# Shaping a minibinder against a RiboL-PSP-HEPN protein

The starting design is an acidic, 64-residue minibinder that rests its first and third helices against a mostly helical face of a RiboL-PSP-HEPN domain-containing protein from Burkholderiales.

Target sequence: MSVQSLEGLQAALERDLSWRKKELSGLRISAMRSATERNYLFRAGLVLICAHWEGFLKKAVEKYVAHVFAQGLRLHDLAPVFVAQALFSDVRRASEAEFPGSETHVRLAKRIQQGLDVVCSRSEWVAKTEGNPGSTLVARLLGSVGIDAEIGLDAAGWSTTRVFIDEQVVADRHKVAHGDGFPVSKEQFLERSGRMLDLLDRLSSEIIRAAETKAYRLS

Starting binder: SFIDLFDEIFPGLADDDPELFDRMRADALDFYDENRDDFDEDDDDFNPRLMGEFLMFYFDEYFR

The two are predicted to dock like this:
């Protein structure tokens, strides 16, 4: 399935999100039937909430990058953040040069001489969250593709969402994983899974808005 | 790995109810073996996806 078209990108995001929603909703139904003292399952649910956030965050940005570079645009037509991605390897190799005029340094110079009329169909961008999809990393990932960290929320909405991500999703997931008996109530799991479903939808909508408005283009 | 994720999720259960832990762990491994080919093993989400499916199907059996 191609992500070149806006429709194709939307379908790809919807496909990935659909199974995550099915899992979270199914666990929510099971939690509603459970006795409140069965804390192990609510803790497992919290771990999976964080996994879905991390997984979708990475996949959504990856698919947006793929969509951008499938447009067949010249570097001249791309916003600077995407030009940076297209040139990343040349700059990195040149930074390892031992002296001016080395082979990798000359290769970068030749790339500069070719100019910005070159069509770029590929990026070496790779999402790296390493189990820590906190709000600072979210801002870095979205910024690397020219999307505002607030994902279309006003200041108050983003402030509460940032706290949710950093404390209720990421920090608490780490406490569960350490095995120290960190309690997660049924009510906490149900509230946090519901908020996560909303957050995933928000992120998907912001990716689609960026693609629809062609935010990846210069000007 | 899948079984490492299981052990990470249920770290105290082995001490609190070892018979349930052993049964769940064996069932999780069987579920993994039966269902791994339905998913892309190269996907970073592979183990969380299988764990979520396992819990969704078997949650009430263990904790009714």
């Amino acid at each position: 399935m191609s992500v070149q078209s806006l429709e194709g990108l939307q379908a790809a995001l919807e496909r990935d999100l659909s199974w995550r929603k099915k899992e979270l909703s199914g666990l929510r139904i099971s939690a509603m039937r459970s006795a409140t003292e069965r804390n192990y399952l609510f803790r497992a649910g919290l771990v999976l909430i964080c996994a879905h956030w991390e997984g979708f965050l990475k996949k959504a940005v990856e698919k947006y990058v793929a969509h951008v570079f499938a447009q067949g645009l010249r570097l001249h037509d791309l916003a600077p953040v995407f030009v940076a991605q297209a040139l990343f390897s040349d700059v990195r190799r040149a930074s390892e040069a031992e002296f001016p005029g080395s082979e990798t340094h000359v290769r970068l110079a030749k790339r500069i001489q070719q100019g910005l009329d070159v069509v770029c169909s590929r990026s070496e961008w790779v999402a790296k969250t390493e189990g820590n999809p906190g709000s600072t990393l979210v801002a870095r990932l979205l910024g690397s593709v020219g999307i505002d960290a607030e994902i279309g929320l006003d200041a108050a909405g983003w402030s509460t969402t940032r706290v949710f991500i950093d404390e209720q999703v990421v920090a608490d997931r780490h406490k569960v994983a350490h095995g120290d008996g960190f309690p997660v109530s049924k009510e906490q799991f149900l509230e946090r899974s519901g908020r996560m479903l909303d957050l995933l939808d928000r992120l998907s909508s912001e990716i689609i808005r960026a693609a629809e408005t062609k935010a990846y283009r210069l000007s | 790995s899948f079984i490492d994720l299981f052990d990470e999720i249920f770290p105290g259960l082995a001490d609190d109810d070892p018979e349930l832990f052993d049964r769940m762990r064996a069932d999780a491994l069987d579920f993994y073996d039966e269902n791994r080919d339905d998913f892309d093993e190269d996907d970073d989400d592979f183990n969380p996806r299988l764990m979520g499916e396992f819990l969704m199907f078997y949650f009430d059996e263990y904790f009714r």

On binder helix 1, Ile9, Phe10 and Leu13 cover a patch formed by the target's Tyr40, Ala44 and Val47, while Glu8 pairs with target Arg173. The binder's loop aspartates, 43 to 45, form salt bridges with target Lys59, Lys58 and Arg20. Helix 3 runs from the target's Trp19 and Ala51, past Gly26, to Ser30 and Leu41.

All structures and binding changes here come from a computer model judging predicted interfaces, not from measurements. Each round mutates the parent, the best design so far, and is compared with it.

## The far end of helix 3

Round 1 mutates binder Phe63 to Asn, and predicted binding is essentially unchanged. The ring lay against target Leu41, whereas the amide only grazes Ser30, Ser34, Ala35 and Arg38. New contacts from binder Leu20 to target Tyr40 and from Leu55 to target Leu48 may offset the missing ring. The starting design stays the parent.

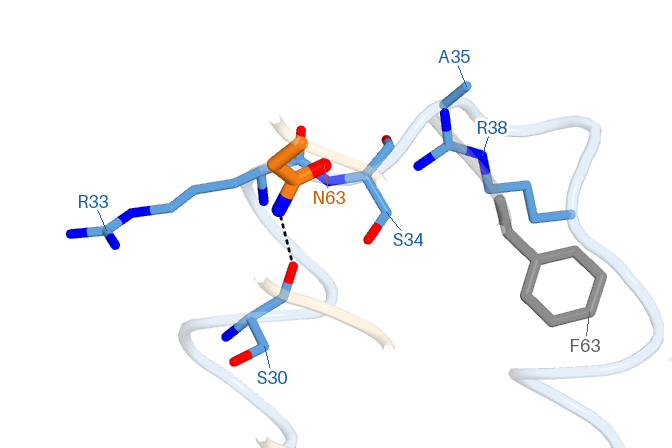
Binder Phe63 to Asn near target Ser30, Ser34 and Arg38, with the old binder overlaid on the new pose, the old side chain gray, the new one orange and target residues blue. These views use one predicted model apiece and draw its polar contacts as dashes; the description keeps to bonds found in a majority of the models.

Round 2 combines Met56 to Ile, Tyr62 to Leu and Phe63 to Asn, for a predicted gain. Met56 touched only target Gly26, while the branched Ile also reaches Glu23 and Leu27. Tyr62 merely brushed target Arg38, but Leu62 rests against it and adds a backbone hydrogen bond. Asn63 now lies along target Arg33 and hydrogen-bonds to Arg38 and the Ser30 backbone.

Elsewhere, binder Leu20 and Met24 settle onto target Tyr40, and Asp60 loses its salt bridge to Arg33. No single mutation can take the credit, and all three carry forward.

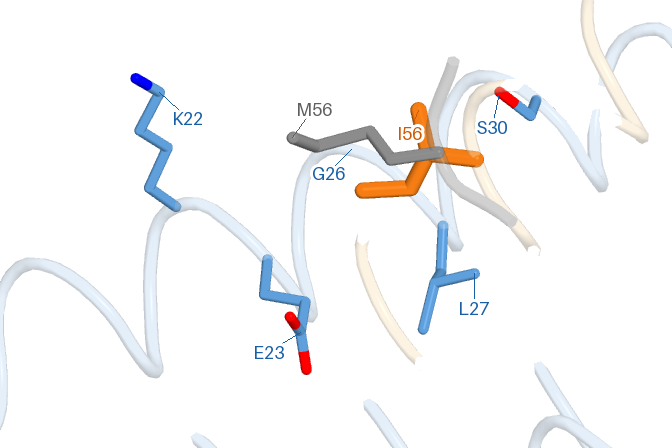
Binder Met56 to Ile beside target Glu23, Gly26 and Leu27.

## Helix 2 and the middle of helix 3

Round 3 changes binder Met24 to Val and brings a large predicted loss. Met24 reached target Tyr40, but with Val the model cannot place the binder reliably. A short, beta-branched side chain may fall short of the ring or unsettle helix 2.

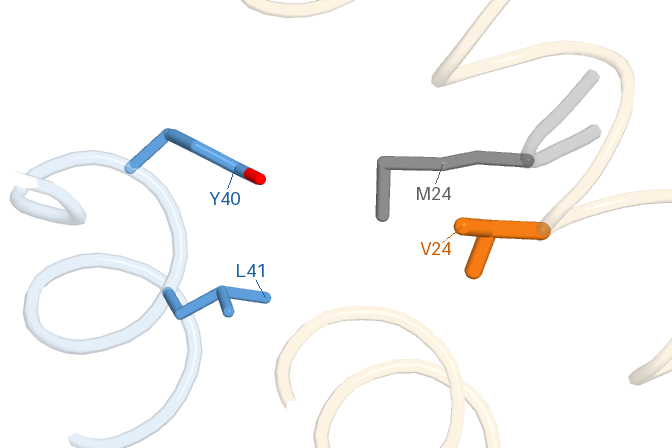
Binder Met24 to Val near target Tyr40 and Leu41, overlaid on the parent's pose.

In round 4, binder Glu53 to Tyr, the predicted effect is strongly negative. Glu53 sits close to target Glu23, so removing its charge looks attractive, yet the variant has no dependable binding mode. The old contact does not explain this.

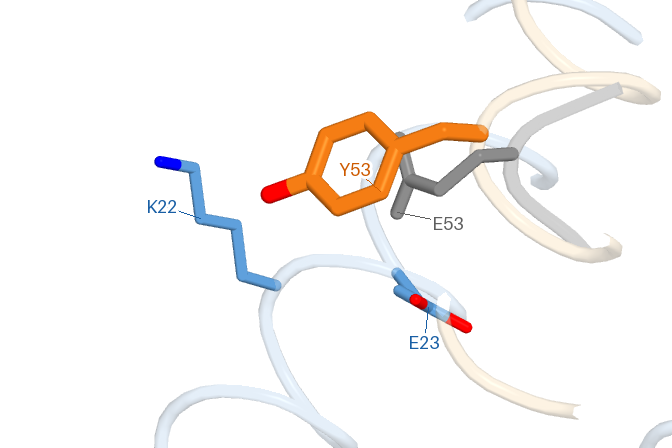
Binder Glu53 to Tyr near target Lys22 and Glu23.

Round 5 takes binder Ile56 to Glu, with a large predicted loss. Ile fitted against target Glu23, Gly26 and Leu27, and the variant's placement is uncertain. Plausibly a carboxylate is costly on this largely nonpolar patch, especially beside another acid. The round 2 design remains the parent.

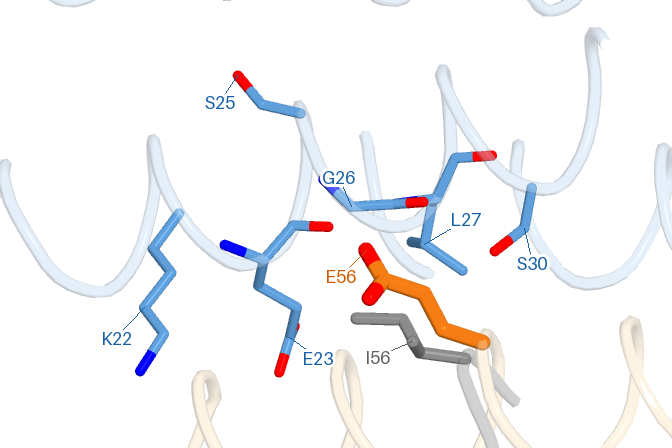
Binder Ile56 to Glu near target Glu23, Gly26 and Leu27, overlaid on the parent's pose.

## The start of helix 3 and its neighbors

Round 6 swaps binder Pro48 for Thr, and the result is a large predicted gain. Pro pressed against target Ala51, while Thr only skims Trp19, Glu23, Leu48, Ala51 and His52. Binder Tyr58 picks up target Leu41, and Met51 lets go of target Leu48. These contacts hardly account for so big a change; replacing the rigid proline may let helix 3 seat differently. Thr48 joins the parent.

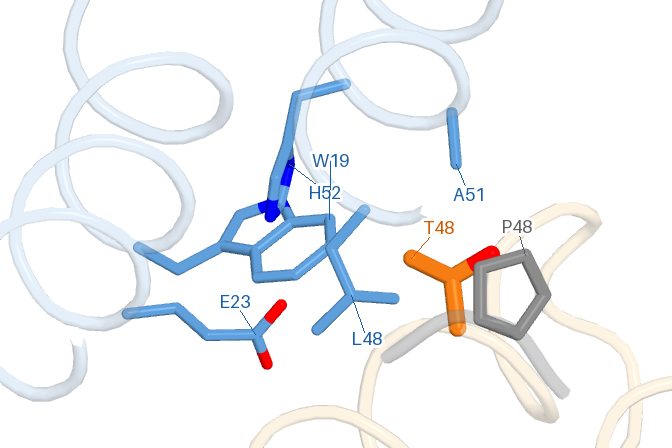
Binder Pro48 to Thr among target Trp19, Glu23, Leu48, Ala51 and His52.

Round 7, Leu13 to Val on binder helix 1, is neutral for predicted binding. Both side chains rest on target Tyr40, which suggests that a smaller aliphatic group is enough here. Added contacts from binder Leu55 to target Ala44 and Asn63 to Ser34 bring no net benefit, and Leu13 stays.

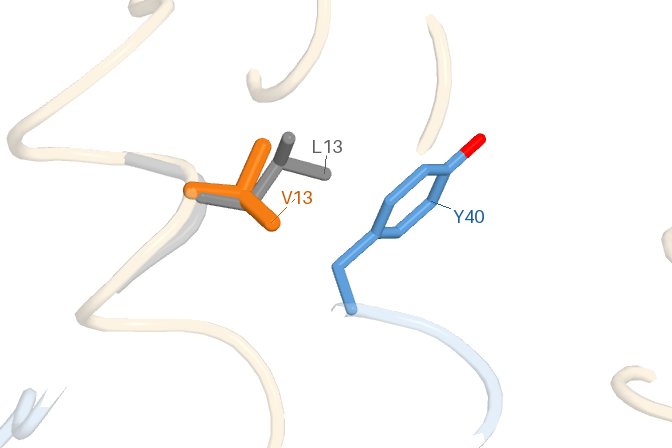
Binder Leu13 to Val against target Tyr40.

Round 8 mutates binder Thr48 to Gly, producing a large predicted loss. Of threonine's light contacts, only a faint one with target Glu23 survives. Removing proline is therefore not enough. A side chain probably helps fill this space, and glycine may also loosen the helix. Thr48 is kept.

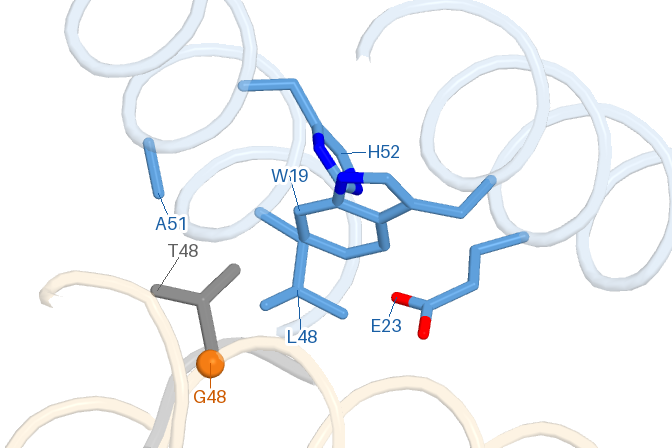
Binder Thr48 to Gly near target Trp19, Glu23, Leu48 and Ala51.

## Around target Arg38 and Tyr40

Round 9 lengthens binder Asn63 to Gln, and the predicted effect is negative. Gln leans on target Ser34 but gives up the Arg33 contact and the hydrogen bonds to Ser30 and Arg38. The extra methylene seems to carry the amide past its partners in this parent, so Asn stays.

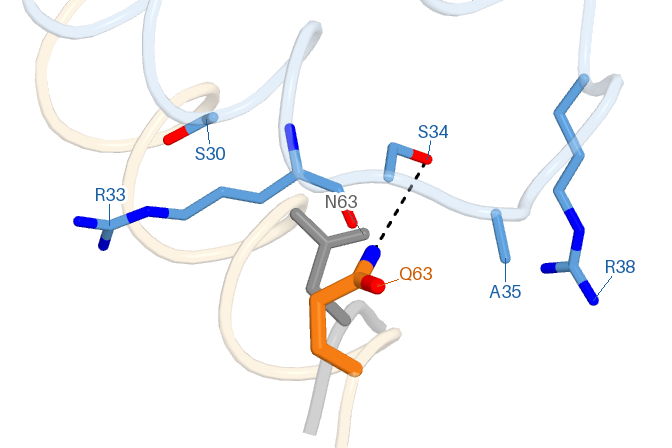
Binder Asn63 to Gln near target Ser30, Arg33, Ser34 and Arg38.

A change of binder Leu20 to Phe in round 10 gives a large predicted loss. Phe still meets target Tyr40, as Leu did, and binder Phe59 now touches it too. However, binder Met24 loses Tyr40, Tyr58 loses Leu41 and Phe59 loses Ser30. The bigger ring appears to displace its neighbors, and it is dropped.

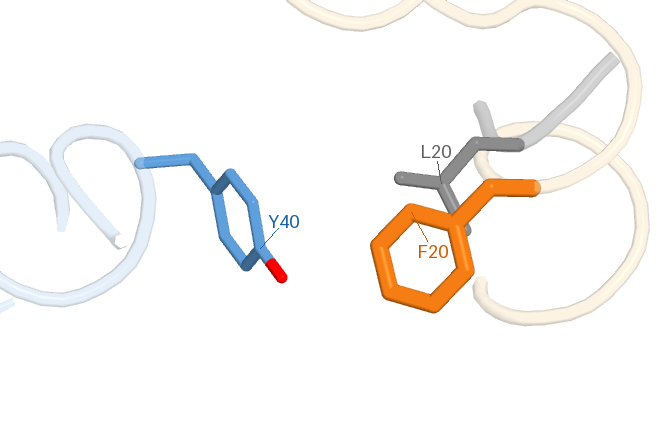
Binder Leu20 to Phe against target Tyr40.

Round 11 makes three binder mutations, Glu8 to Lys, Asp44 to His and Asn63 to Trp, whose joint predicted effect is strongly negative. Lys8 forfeits the salt bridge to target Arg173 and only skirts the region around Ala177. His44 has no lasting contact, where Asp lightly touched target Lys59. Trp63 trades the asparagine's hydrogen bonds for contact with target Leu27 and Leu41.

The whole binder shifts, and its Asp45 loses a salt bridge to Lys59. Removing acids beside basic target residues could contribute, but the causes cannot be separated. None of these mutations is kept.

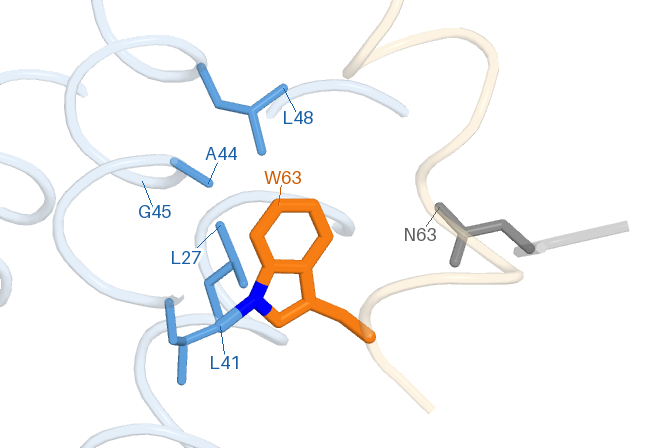
Binder Asn63 to Trp near target Leu27 and Leu41, with the old binder overlaid on the new pose.

Round 12 turns binder Phe10 into Tyr, for a large predicted loss. Phe nestled among target Tyr40, Leu41 and Ala44. Tyr hydrogen-bonds to the Tyr40 backbone but loses Leu41, while binder Tyr58 also leaves Leu41 and Phe59 leaves Ala31. Accommodating the hydroxyl likely costs more in nonpolar fit than the bond repays. Phe10 remains.

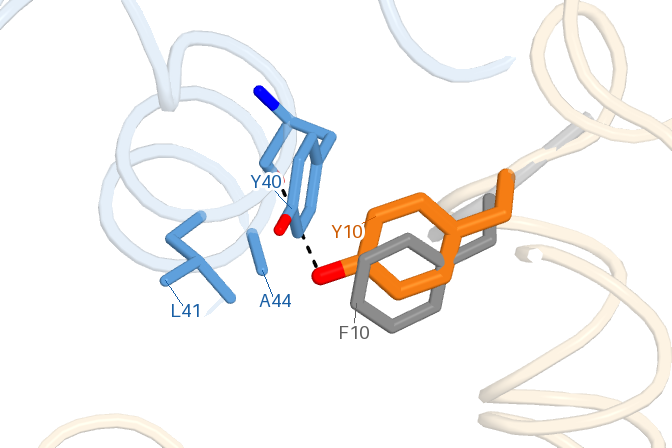
Binder Phe10 to Tyr beside target Tyr40, Leu41 and Ala44.

## Along the face of helix 3

Round 13 pairs Thr48 to Ile with Leu62 to Val and Asn63 to Asp, and together they give a predicted loss. Ile48 sits against target Ala51 in place of threonine's scattered light contacts. Val62 still touches target Arg38 but lacks the backbone hydrogen bond. Asp63 gains Ser34 and a salt bridge to Arg38, while losing Ser30 and Arg33. The new ion pair does not rescue the set, though no one mutation can be blamed. The parent is unchanged.

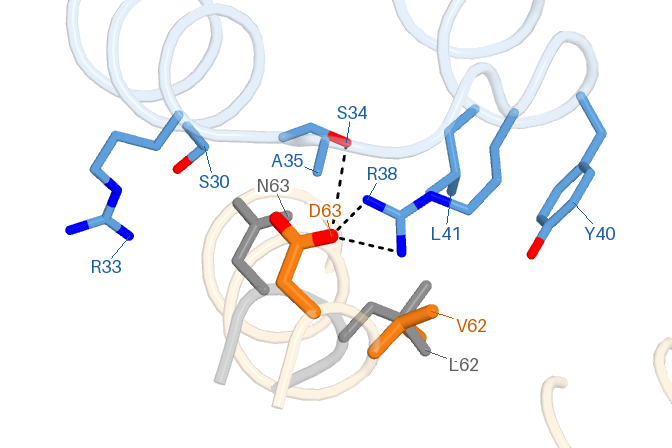
Binder Asn63 to Asp and Leu62 to Val near target Ser30, Arg33, Ser34 and Arg38.

With binder Gly52 to Arg in round 14, the predicted effect is strongly negative. Gly52 lies just off target Glu23, Leu27 and Leu48, and with Arg no trustworthy complex emerges. Although Glu23 offers an opposite charge, there is probably no room for a long side chain between the helices. Gly stays.

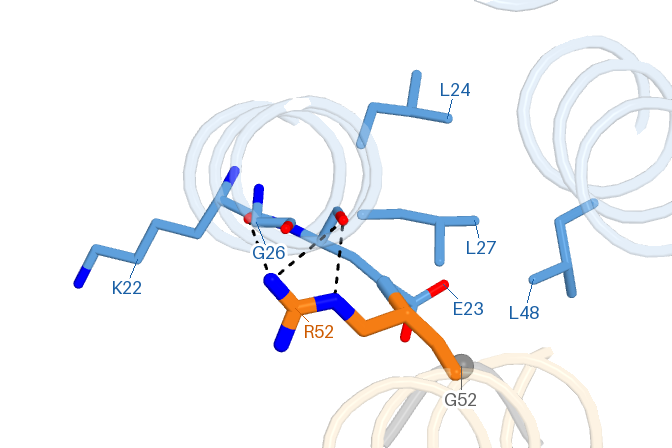
Binder Gly52 to Arg near target Glu23, Leu27 and Leu48.

Round 15 tries binder Ile56 to Arg, a predicted loss, though milder than with Glu. Arg keeps target Gly26 but loses Glu23 and Leu27, and forms no salt bridge. Since both charged replacements fare worse, compact nonpolar contact seems to be what suits this site, and Ile is retained.

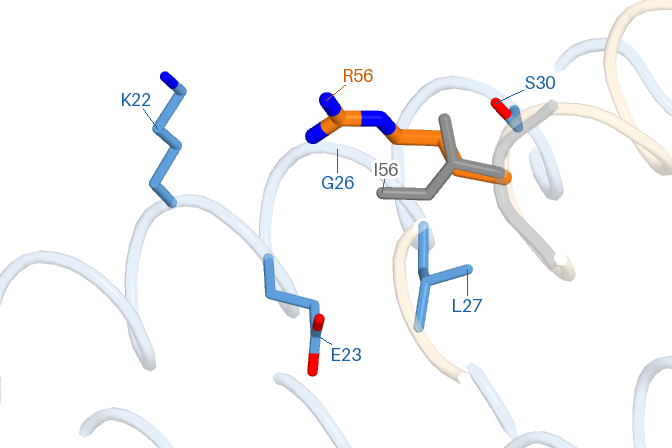
Binder Ile56 to Arg beside target Glu23, Gly26 and Leu27.

Round 16 enlarges binder Phe59 to Trp, and the predicted effect is positive. Phe already touched target Ser30, Ala31, Ser34, Leu41 and Phe42. Trp keeps them all, extends to Leu27 and hydrogen-bonds to Ser34, although binder Tyr58 loses Leu41. The indole seems well matched to a nonpolar hollow with a serine at its rim. Trp59 is carried forward.

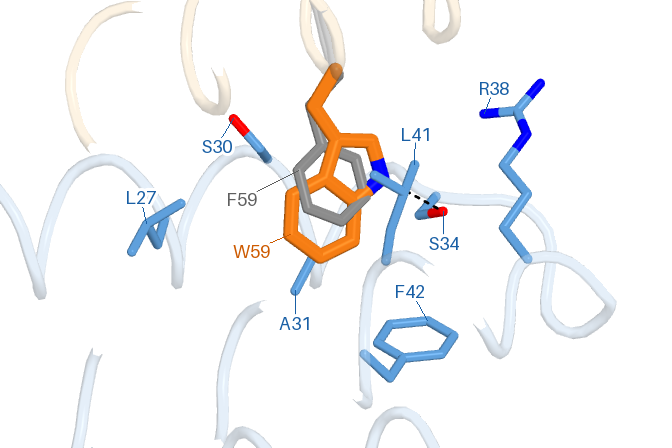
Binder Phe59 to Trp among target Leu27, Ser30, Ala31, Ser34, Leu41 and Phe42.

## The whole interface

The best design overall is the round 16 variant, carrying Thr48, Ile56, Trp59, Leu62 and Asn63. It shows a large predicted gain over the start, and its interface is modelled with confidence.

Final binder: SFIDLFDEIFPGLADDDPELFDRMRADALDFYDENRDDFDEDDDDFNTRLMGEFLIFYWDELNR

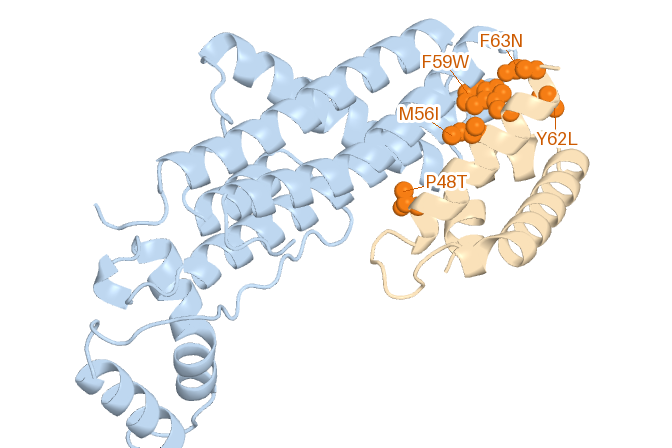
The final complex, with the target pale blue, the binder pale orange and side chains that differ from the start as orange spheres.

The predictions favor a closely fitted nonpolar center with polar contacts around it. On binder helix 3, that means Thr at 48, Gly at 52, a nonpolar residue such as Ile at 56, and Trp at 59 in the hollow by target Leu27, Leu41 and Phe42. At the tip, Leu62 and the short amide of Asn63 engage target Arg38, though their benefit first appears in combination with Ile56.

Around target Tyr40, the model prefers binder Phe10, Leu20 and Met24, with Leu or Val at 13. Binder Glu8, Asp43 and Asp45 keep salt bridges to target Arg173, Lys59 and Arg20, but none is tested alone.

The predictions argue against charge at binder position 56, a long side chain at 52, Pro or Gly at 48, Gln at 63, Val at 24, Phe at 20, and Tyr at 10 or 53. An added hydrogen bond looks worthwhile when the surrounding fit survives, as it largely does with Trp59.